# Side-chain swaps in an antibody Fv against an anti-sigma factor antagonist

The target is an anti-sigma factor antagonist from Nitrospirota.

Target sequence: MRIAQRTNRDAVIFEITDEFTYSTRKEFTAAVEKVKQAGCRHLILNLRLVTFIDSAGIGLIALTAQQFQIEHRTLSLVGAQGTVKQTLELANIPKMVPLYPTDEAAVARRAA

Starting antibody Fv: VH: QVQLQQSDAELVKPGASVKISCKASGYTFTRIIFHWVKQKPEQGLEWIGYIRTYSGKAKYNEKFKGKATLTADKSSSTAYMQLNSLTSEDSAVYFCKMEILQYWGQGTTLTVSS VL: DIVMTQSQKFMSTSLGNRVSVTCKASQNVGYYLAWFQQKPGQSPKTLIYSASFRLSGVPDRFTGSGSGTDFTLTINNVQSEDLAEYFCQQFNNFPYTFGGGTKLEIK

This is the structural model for those sequences.
Amino acid sequence: MRIAQRTNRDAVIFEITDEFTYSTRKEFTAAVEKVKQAGCRHLILNLRLVTFIDSAGIGLIALTAQQFQIEHRTLSLVGAQGTVKQTLELANIPKMVPLYPTDEAAVARRAA
Amino acid sequence: QVQLQQSDAELVKPGASVKISCKASGYTFTRIIFHWVKQKPEQGLEWIGYIRTYSGKAKYNEKFKGKATLTADKSSSTAYMQLNSLTSEDSAVYFCKMEILQYWGQGTTLTVSS
Amino acid sequence: DIVMTQSQKFMSTSLGNRVSVTCKASQNVGYYLAWFQQKPGQSPKTLIYSASFRLSGVPDRFTGSGSGTDFTLTINNVQSEDLAEYFCQQFNNFPYTFGGGTKLEIK
């Protein structure tokens, strides 16, 4: 897993590359906690470059969404493709976390 | 539709080897981690190991090292488990399952007849 | 190895009742726990992943709760088709171990 961080207006964007799995769980969790402590209110997970996700990775998305809801923060997913998108749909993730085609769409939704 | 289709039931002699297959459809094969599970009525479910289809790397429960060998064939979209040096203790139903969303095959009954 | 304990091997209930299946881990497994249903003569079917999240198509009457060492699968408004054995499995530590199972009978 590689996480490139950037901002777009009020949103922090995690551009996640490669695997999103059990083996990368601590790296992801630490990155999320860091932006929460820095005052992040809207986190976007850009999954365009994610090539593989396992059940632990899906569970982390679901758990993060649940925590963000309790904390009155917003989580959005962007750019999931192919098998990763299929897996998210089978795991019922869109019911918990909105999926957008682009970062711009996710940011626009929040602002509305 | 995601489906795991396993090979037919096997009746074998003690000391033989058997190779159980698990063919995947409805999901990109190179994105699958296959797990293998043994079920006996009195002993419940035991995790044997997994194989990552992309790399061919396998991990084993220590109890099954030397007993089980896990392989995957990308060209046929099929994972395999070979069981060696069979004894009556190996008689069980064996399942393959996907790591993602825990889809299970229908099971393969192995009977080792003394 | 992490030992997963389902203290109730058998449970019996009536249609419409609420039943709870428990699972205890010998060590903290965080949220890395799944629940499976196995109906007579069938392969297991996953109900719950990461302790509390239902897969698509799993009825809302199935709920998972807990974290760490103590986990519960609750079945509200039990239906006749819920006659099955229920297993937990932890995915936190190698080897990934199963609970012994709980068989639910419906009167």

All structures and binding outcomes here are computed, not measured.

## H:Y27N + L:Y49M

H: and L: mark the sequentially numbered heavy and light chains; target residues have no prefix. Each mutant is compared with the parent sequence, the best design so far.

H:Y27 rests against T83 and Q86 and hydrogen-bonds to T87. The framework residue L:Y49 covers I58, G59 and A91 and hydrogen-bonds to the A91 backbone. When both swaps are introduced, the predicted complex is far weaker.

The mutant cannot be placed reliably on the target. Each tyrosine combines a broad ring with a hydroxyl, so either loss could be responsible.

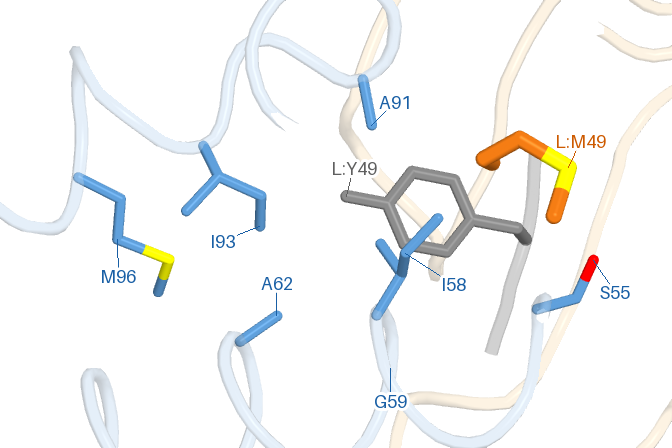
L:Y49M near I58, G59 and A91, with the old side chain gray, the new one orange and target residues blue. These views use one predicted model apiece and draw its polar contacts as dashes; a bond that most other predictions lack is treated as absent in the text.

## L:N92H

In CDR-L3, L:N92 hydrogen-bonds to Y22 through its backbone. The substitution is about neutral for predicted affinity, and the parent sequence stays.

Histidine keeps that bond, probably because it needs no particular side chain.

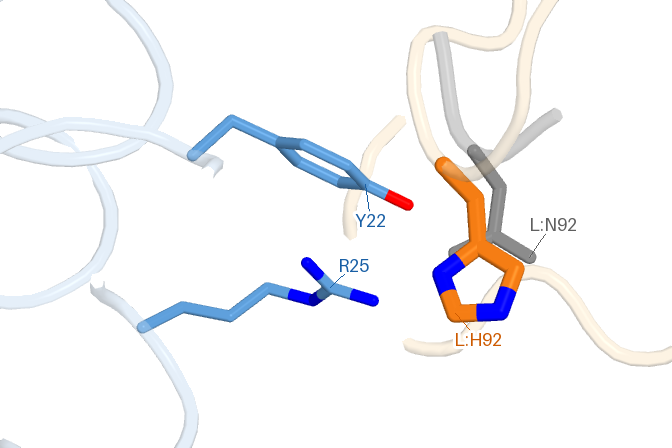
L:N92H beside Y22 and R25.

## L:L55Y

In CDR-L2, L:L55 only grazes L90 and A91. The predicted effect of tyrosine is favorable, and this mutant becomes the parent sequence.

The ring settles against A91, plausibly filling space that leucine leaves open. Elsewhere, H:I100 gains contact with S55, while L:Y32 loses R25.

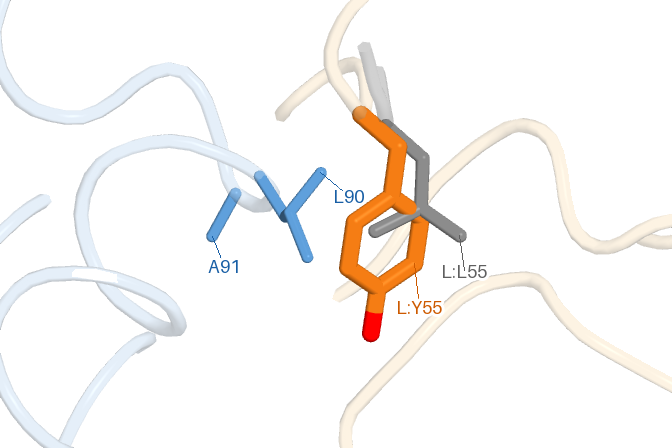
L:L55Y beside L90 and A91.

## L:Y31L

In CDR-L1, L:Y31 leans on L63. If leucine is introduced, binding is expected to weaken, so tyrosine stays.

Leucine still reaches L63, so the contacts do not explain the loss. A flat ring may simply cover this helical residue better.

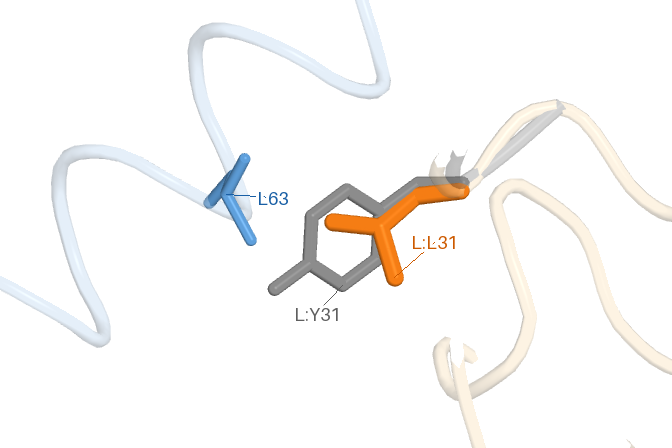
L:Y31L next to L63.

## H:I100P

In CDR-H3, H:I100 touches D54, S55, I58 and T87. With proline, the modelled complex is tighter, and the swap joins the parent sequence.

Proline retains only D54 and T87, and the H:R52 salt bridge to E19 disappears. However, H:L101 now reaches T87, and L:N92 gains backbone hydrogen bonding to Y22. Proline restricts backbone rotation, so it may hold the loop in a shape that suits its neighbors.

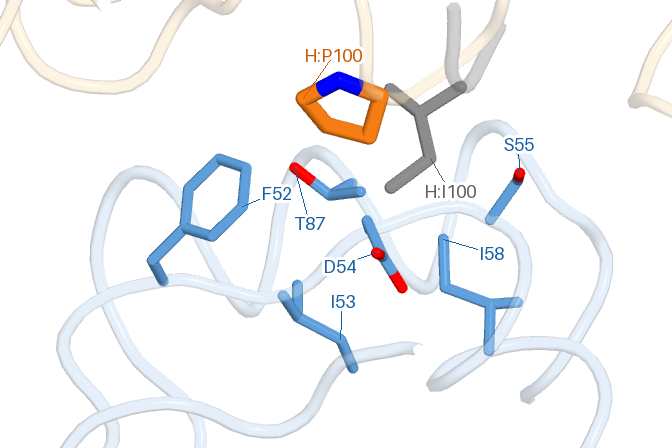
H:I100P among D54, S55, I58 and T87.

## H:Q102D + L:N92D

H:Q102 brushes S55, while L:N92 bonds to Y22 through both backbone and side chain. The double substitution leaves predicted affinity essentially unchanged and is not retained.

Both aspartates preserve these contacts. Their added charge seems tolerated, perhaps because neither faces an acidic partner.

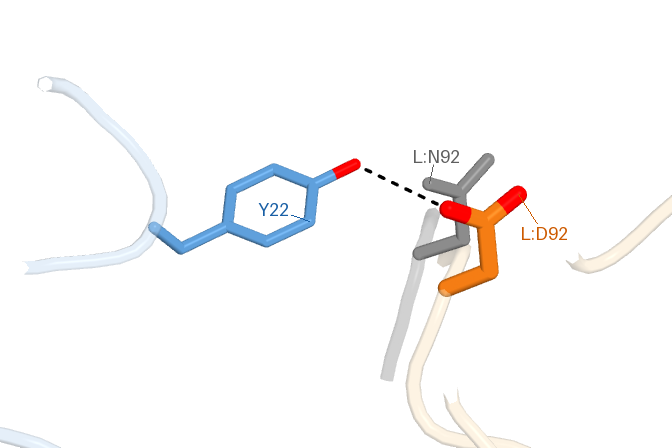
L:N92D beside Y22.

## H:P100Y + H:Y103P

H:P100 sits against D54 and T87, and H:Y103 skims L90. The predicted effect of this pair is strongly unfavorable.

H:Y100 spreads across F52 through S55 and T87, bonding to the D54 backbone, while H:P103 makes no lasting contact. Meanwhile, CDR-H1 loses hydrogen bonds to Q86 and T83. Either swap could be shifting the heavy chain, so local gains may cost contacts farther away.

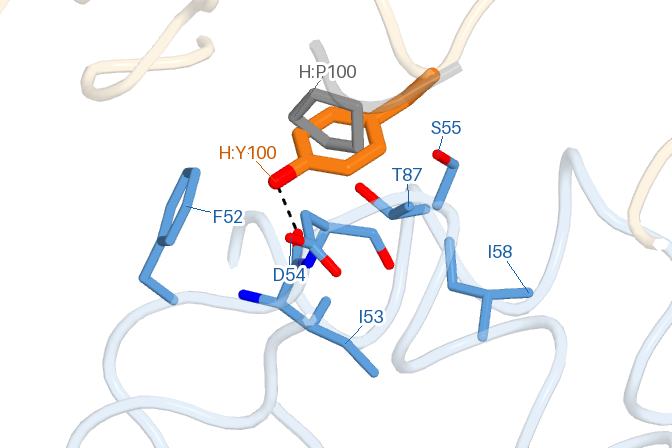
H:P100Y among F52, I53, D54, S55 and T87.

## L:S50W + L:N92G

L:S50 hydrogen-bonds to the S55 backbone, and L:N92 to Y22. If both swaps are made, binding is expected to weaken, so neither is kept.

Tryptophan preserves the S55 bond and adds A56, G59, L60 and L63, but L:Y32 loses A56. Glycine gives up the bonds to Y22. Crowding and lost hydrogen bonding are both plausible causes.

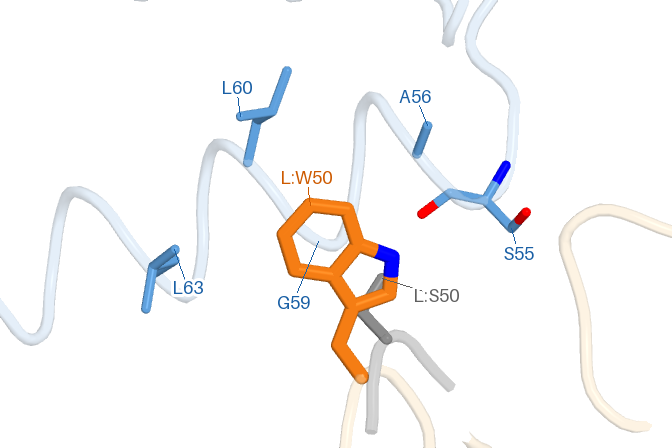
L:S50W against S55, A56, G59, L60 and L63.

## H:R31K

H:R31 in CDR-H1 bonds to the T51 backbone and touches T51 and T83. When lysine is introduced, the predicted complex is about as tight, and arginine stays.

Lysine keeps the bond and lies against F52 and T83. A long side chain ending in a hydrogen-bond donor appears sufficient.

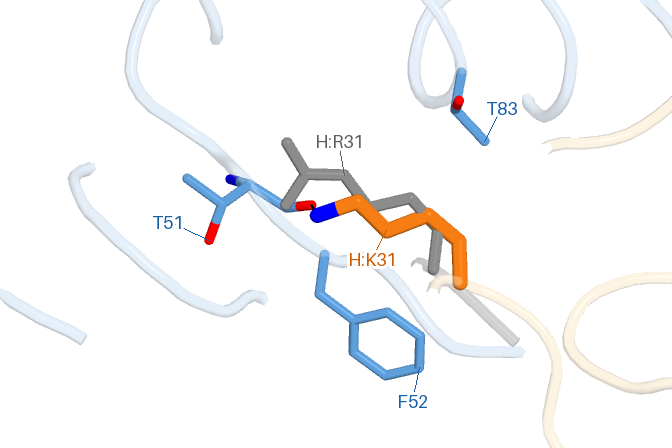
H:R31K near T51, F52 and T83.

## L:Y31V + L:F53A

L:Y31 contacts L63, and L:F53 in CDR-L2 covers A62, L63, Q66 and M96. These substitutions sharply reduce predicted affinity.

Valine still touches L63, but alanine loses steady contact with the target. Uncovering this largely nonpolar patch is a likely cost, although the missing L:Y31 ring may contribute too.

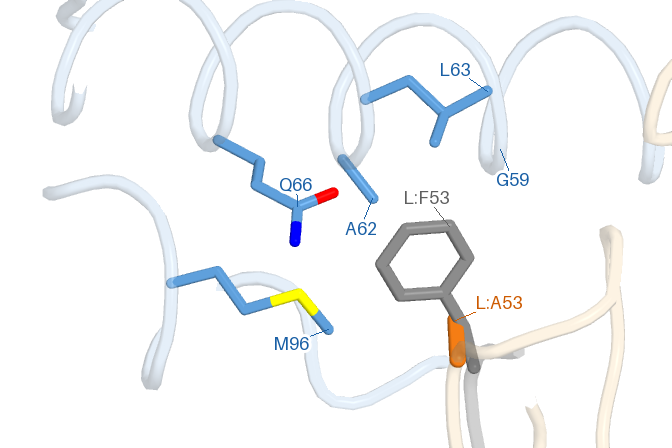
L:F53A facing A62, L63, Q66 and M96.

## L:F53L

Here L:F53 changes alone, over the same patch. Leucine has little predicted effect, and the parent sequence keeps phenylalanine.

Leucine holds A62 and M96 and trades L63 and Q66 for G59. An aromatic ring therefore seems dispensable if a suitably shaped hydrophobic group replaces it.

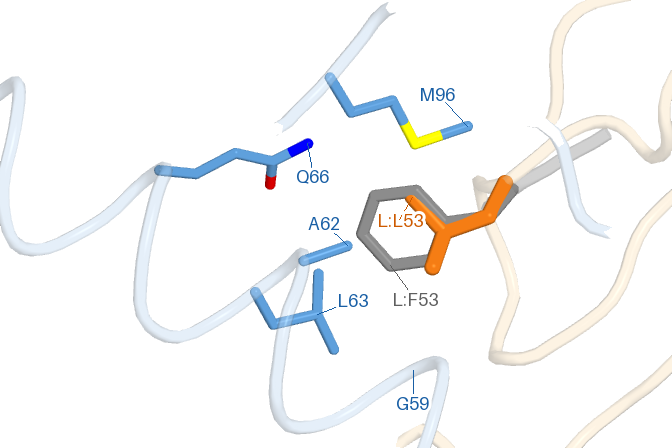
L:F53L near G59, A62, L63, Q66 and M96.

## L:S50L

This single swap replaces the serine that bonds to the S55 backbone. If leucine is introduced, binding is expected to weaken greatly.

Leucine meets G59 and L63 but cannot form that bond. The tryptophan mutant keeps the bond and suffers less, though it carries another swap. Together they suggest that hydrogen bonding matters here and that added bulk does not pay.

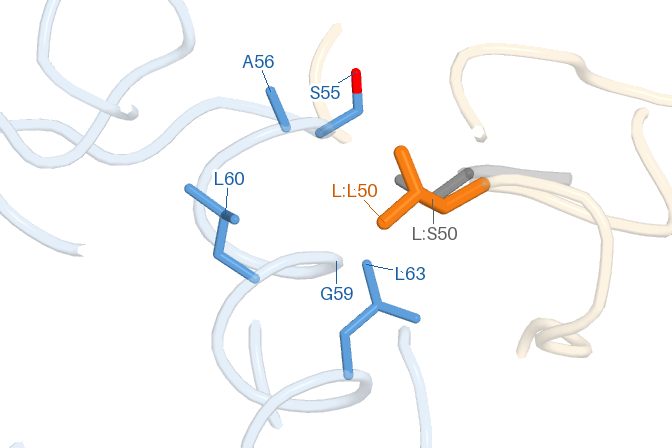
L:S50L near S55, G59 and L63.

## L:Y31G + L:Y55L

L:Y31 rests on L63, and L:Y55 on A91. When both are replaced, the modelled complex is much weaker.

Glycine offers L63 no stable contact, and leucine only skirts L90, A91 and the target's N92. Both probably contribute, since earlier single swaps favor tyrosine over leucine at each position.

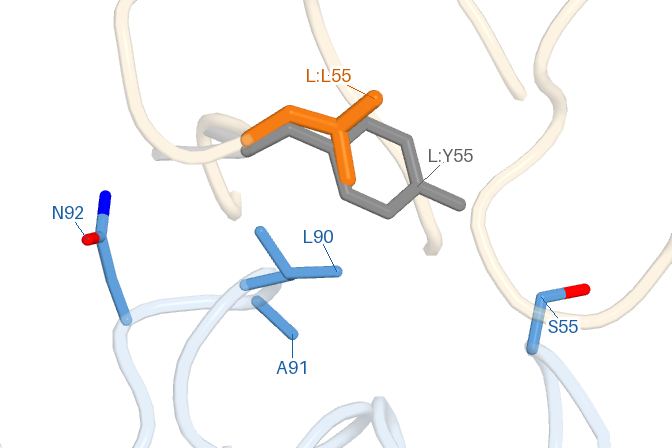
L:Y55L near L90, A91 and the target's N92.

## H:T28E

H:T28 in CDR-H1 hydrogen-bonds to T83. The substitution is roughly neutral for predicted affinity and is not carried forward.

Glutamate lies against T83 without the bond, suggesting that the bond is minor or that packing compensates.

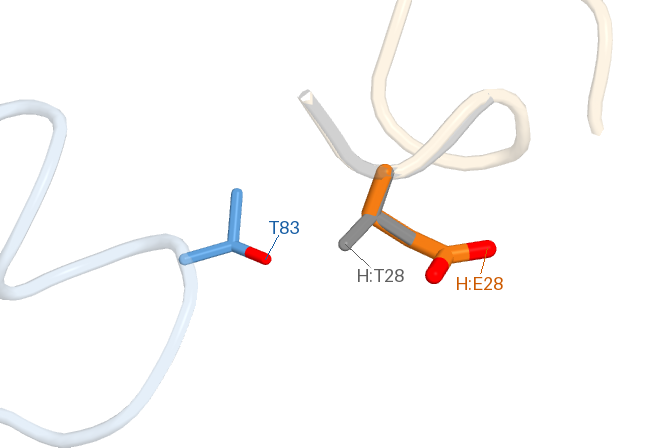
H:T28E beside T83.

## H:G26Y + H:I33V

The H:G26 backbone bonds to Q86, and H:I33 touches F52. The predicted effect of these swaps is highly unfavorable.

Valine keeps F52, but H:Y26 finds no steady partner, and the Q86 bond disappears. H:Y27 and H:T28 also lose their bonds to T87 and T83. Glycine may permit a loop shape that tyrosine cannot, although neither swap is tested alone.

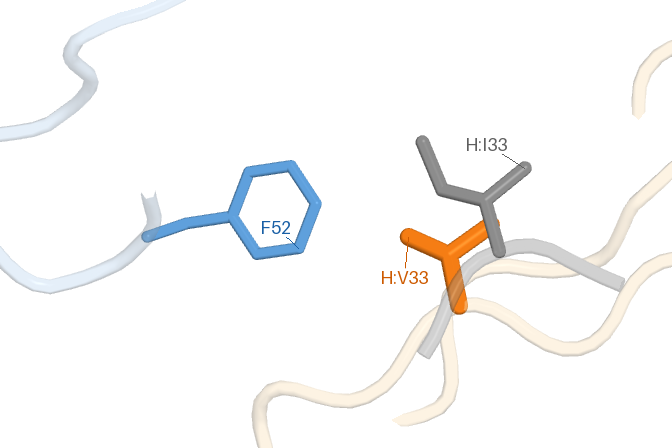
H:I33V beside F52.

## L:F53M

L:F53 again starts against A62, L63, Q66 and M96. If methionine is introduced, binding is expected to weaken, so phenylalanine remains.

Methionine keeps all but Q66. That loss alone is a poor explanation, because the tolerated leucine also gives up Q66. Methionine's flexible, unbranched chain may pack less firmly.

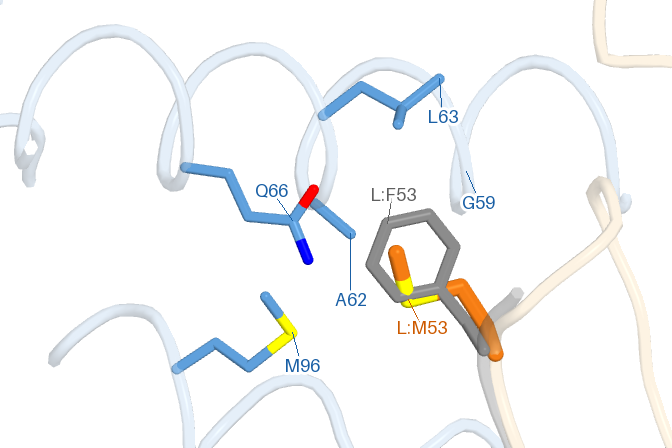
L:F53M near A62, L63, Q66 and M96.

## H:E99D + L:S52L

In CDR-H3, H:E99 hydrogen-bonds to the backbone and side chain of S55. L:S52 in CDR-L2 has no consistent target contact. When both swaps are introduced, the predicted complex is tighter, and both enter the parent sequence.

Aspartate keeps the S55 bonds despite sitting near the like-charged D54, and H:L101 gains a backbone bond to S55. Leucine lightly touches L63 and Q66. The shorter acid may draw CDR-H3 closer, but credit cannot be assigned to either swap.

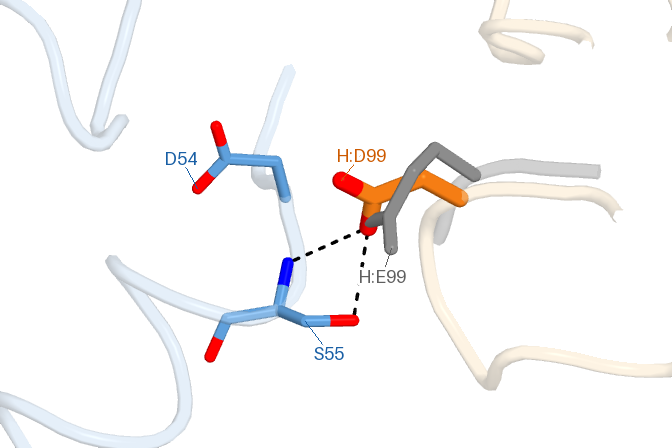
H:E99D beside D54 and S55.

## What the predictions favor

The best design carries H:E99D + H:I100P + L:S52L + L:L55Y. It is predicted to bind far better than the start, with a confidently modelled interface.

Final sequence: VH: QVQLQQSDAELVKPGASVKISCKASGYTFTRIIFHWVKQKPEQGLEWIGYIRTYSGKAKYNEKFKGKATLTADKSSSTAYMQLNSLTSEDSAVYFCKMDPLQYWGQGTTLTVSS VL: DIVMTQSQKFMSTSLGNRVSVTCKASQNVGYYLAWFQQKPGQSPKTLIYSALFRYSGVPDRFTGSGSGTDFTLTINNVQSEDLAEYFCQQFNNFPYTFGGGTKLEIK

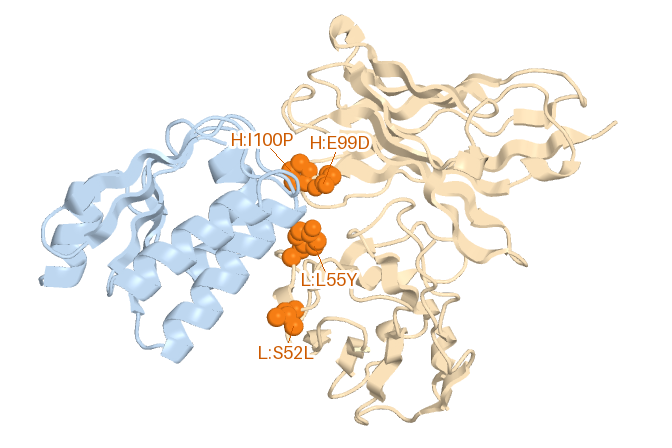
The final complex, with the target pale blue, the binder pale orange and side chains changed from the start shown as orange spheres.

On the target's helices, the predictions favor broad side chains: tyrosine at L:31 against L63, tyrosine at L:55 against A91, and phenylalanine or leucine at L:53 over A62 and M96. The tyrosines at H:27 and L:49 combine packing with hydrogen bonds and are best retained, though they are only tested together.

Around D54 and S55, they favor compact residues and hydrogen bonding: serine at L:50, proline at H:100 and an acid at H:99, where aspartate succeeds in company with L:S52L. Glycine at H:26 appears to help CDR-H1 meet T83, Q86 and T87. There is more freedom at H:28, H:31 and L:92, where the polar replacements tried are tolerated.

The predictions argue against shrinking the rings at L:31 and L:55, placing alanine or methionine at L:53, and adding bulk at L:50, H:26 or H:100, though several of these lessons rest on paired swaps. Extra contacts alone are a poor guide: a swap should also preserve the hydrogen bonds and packing of its neighbors.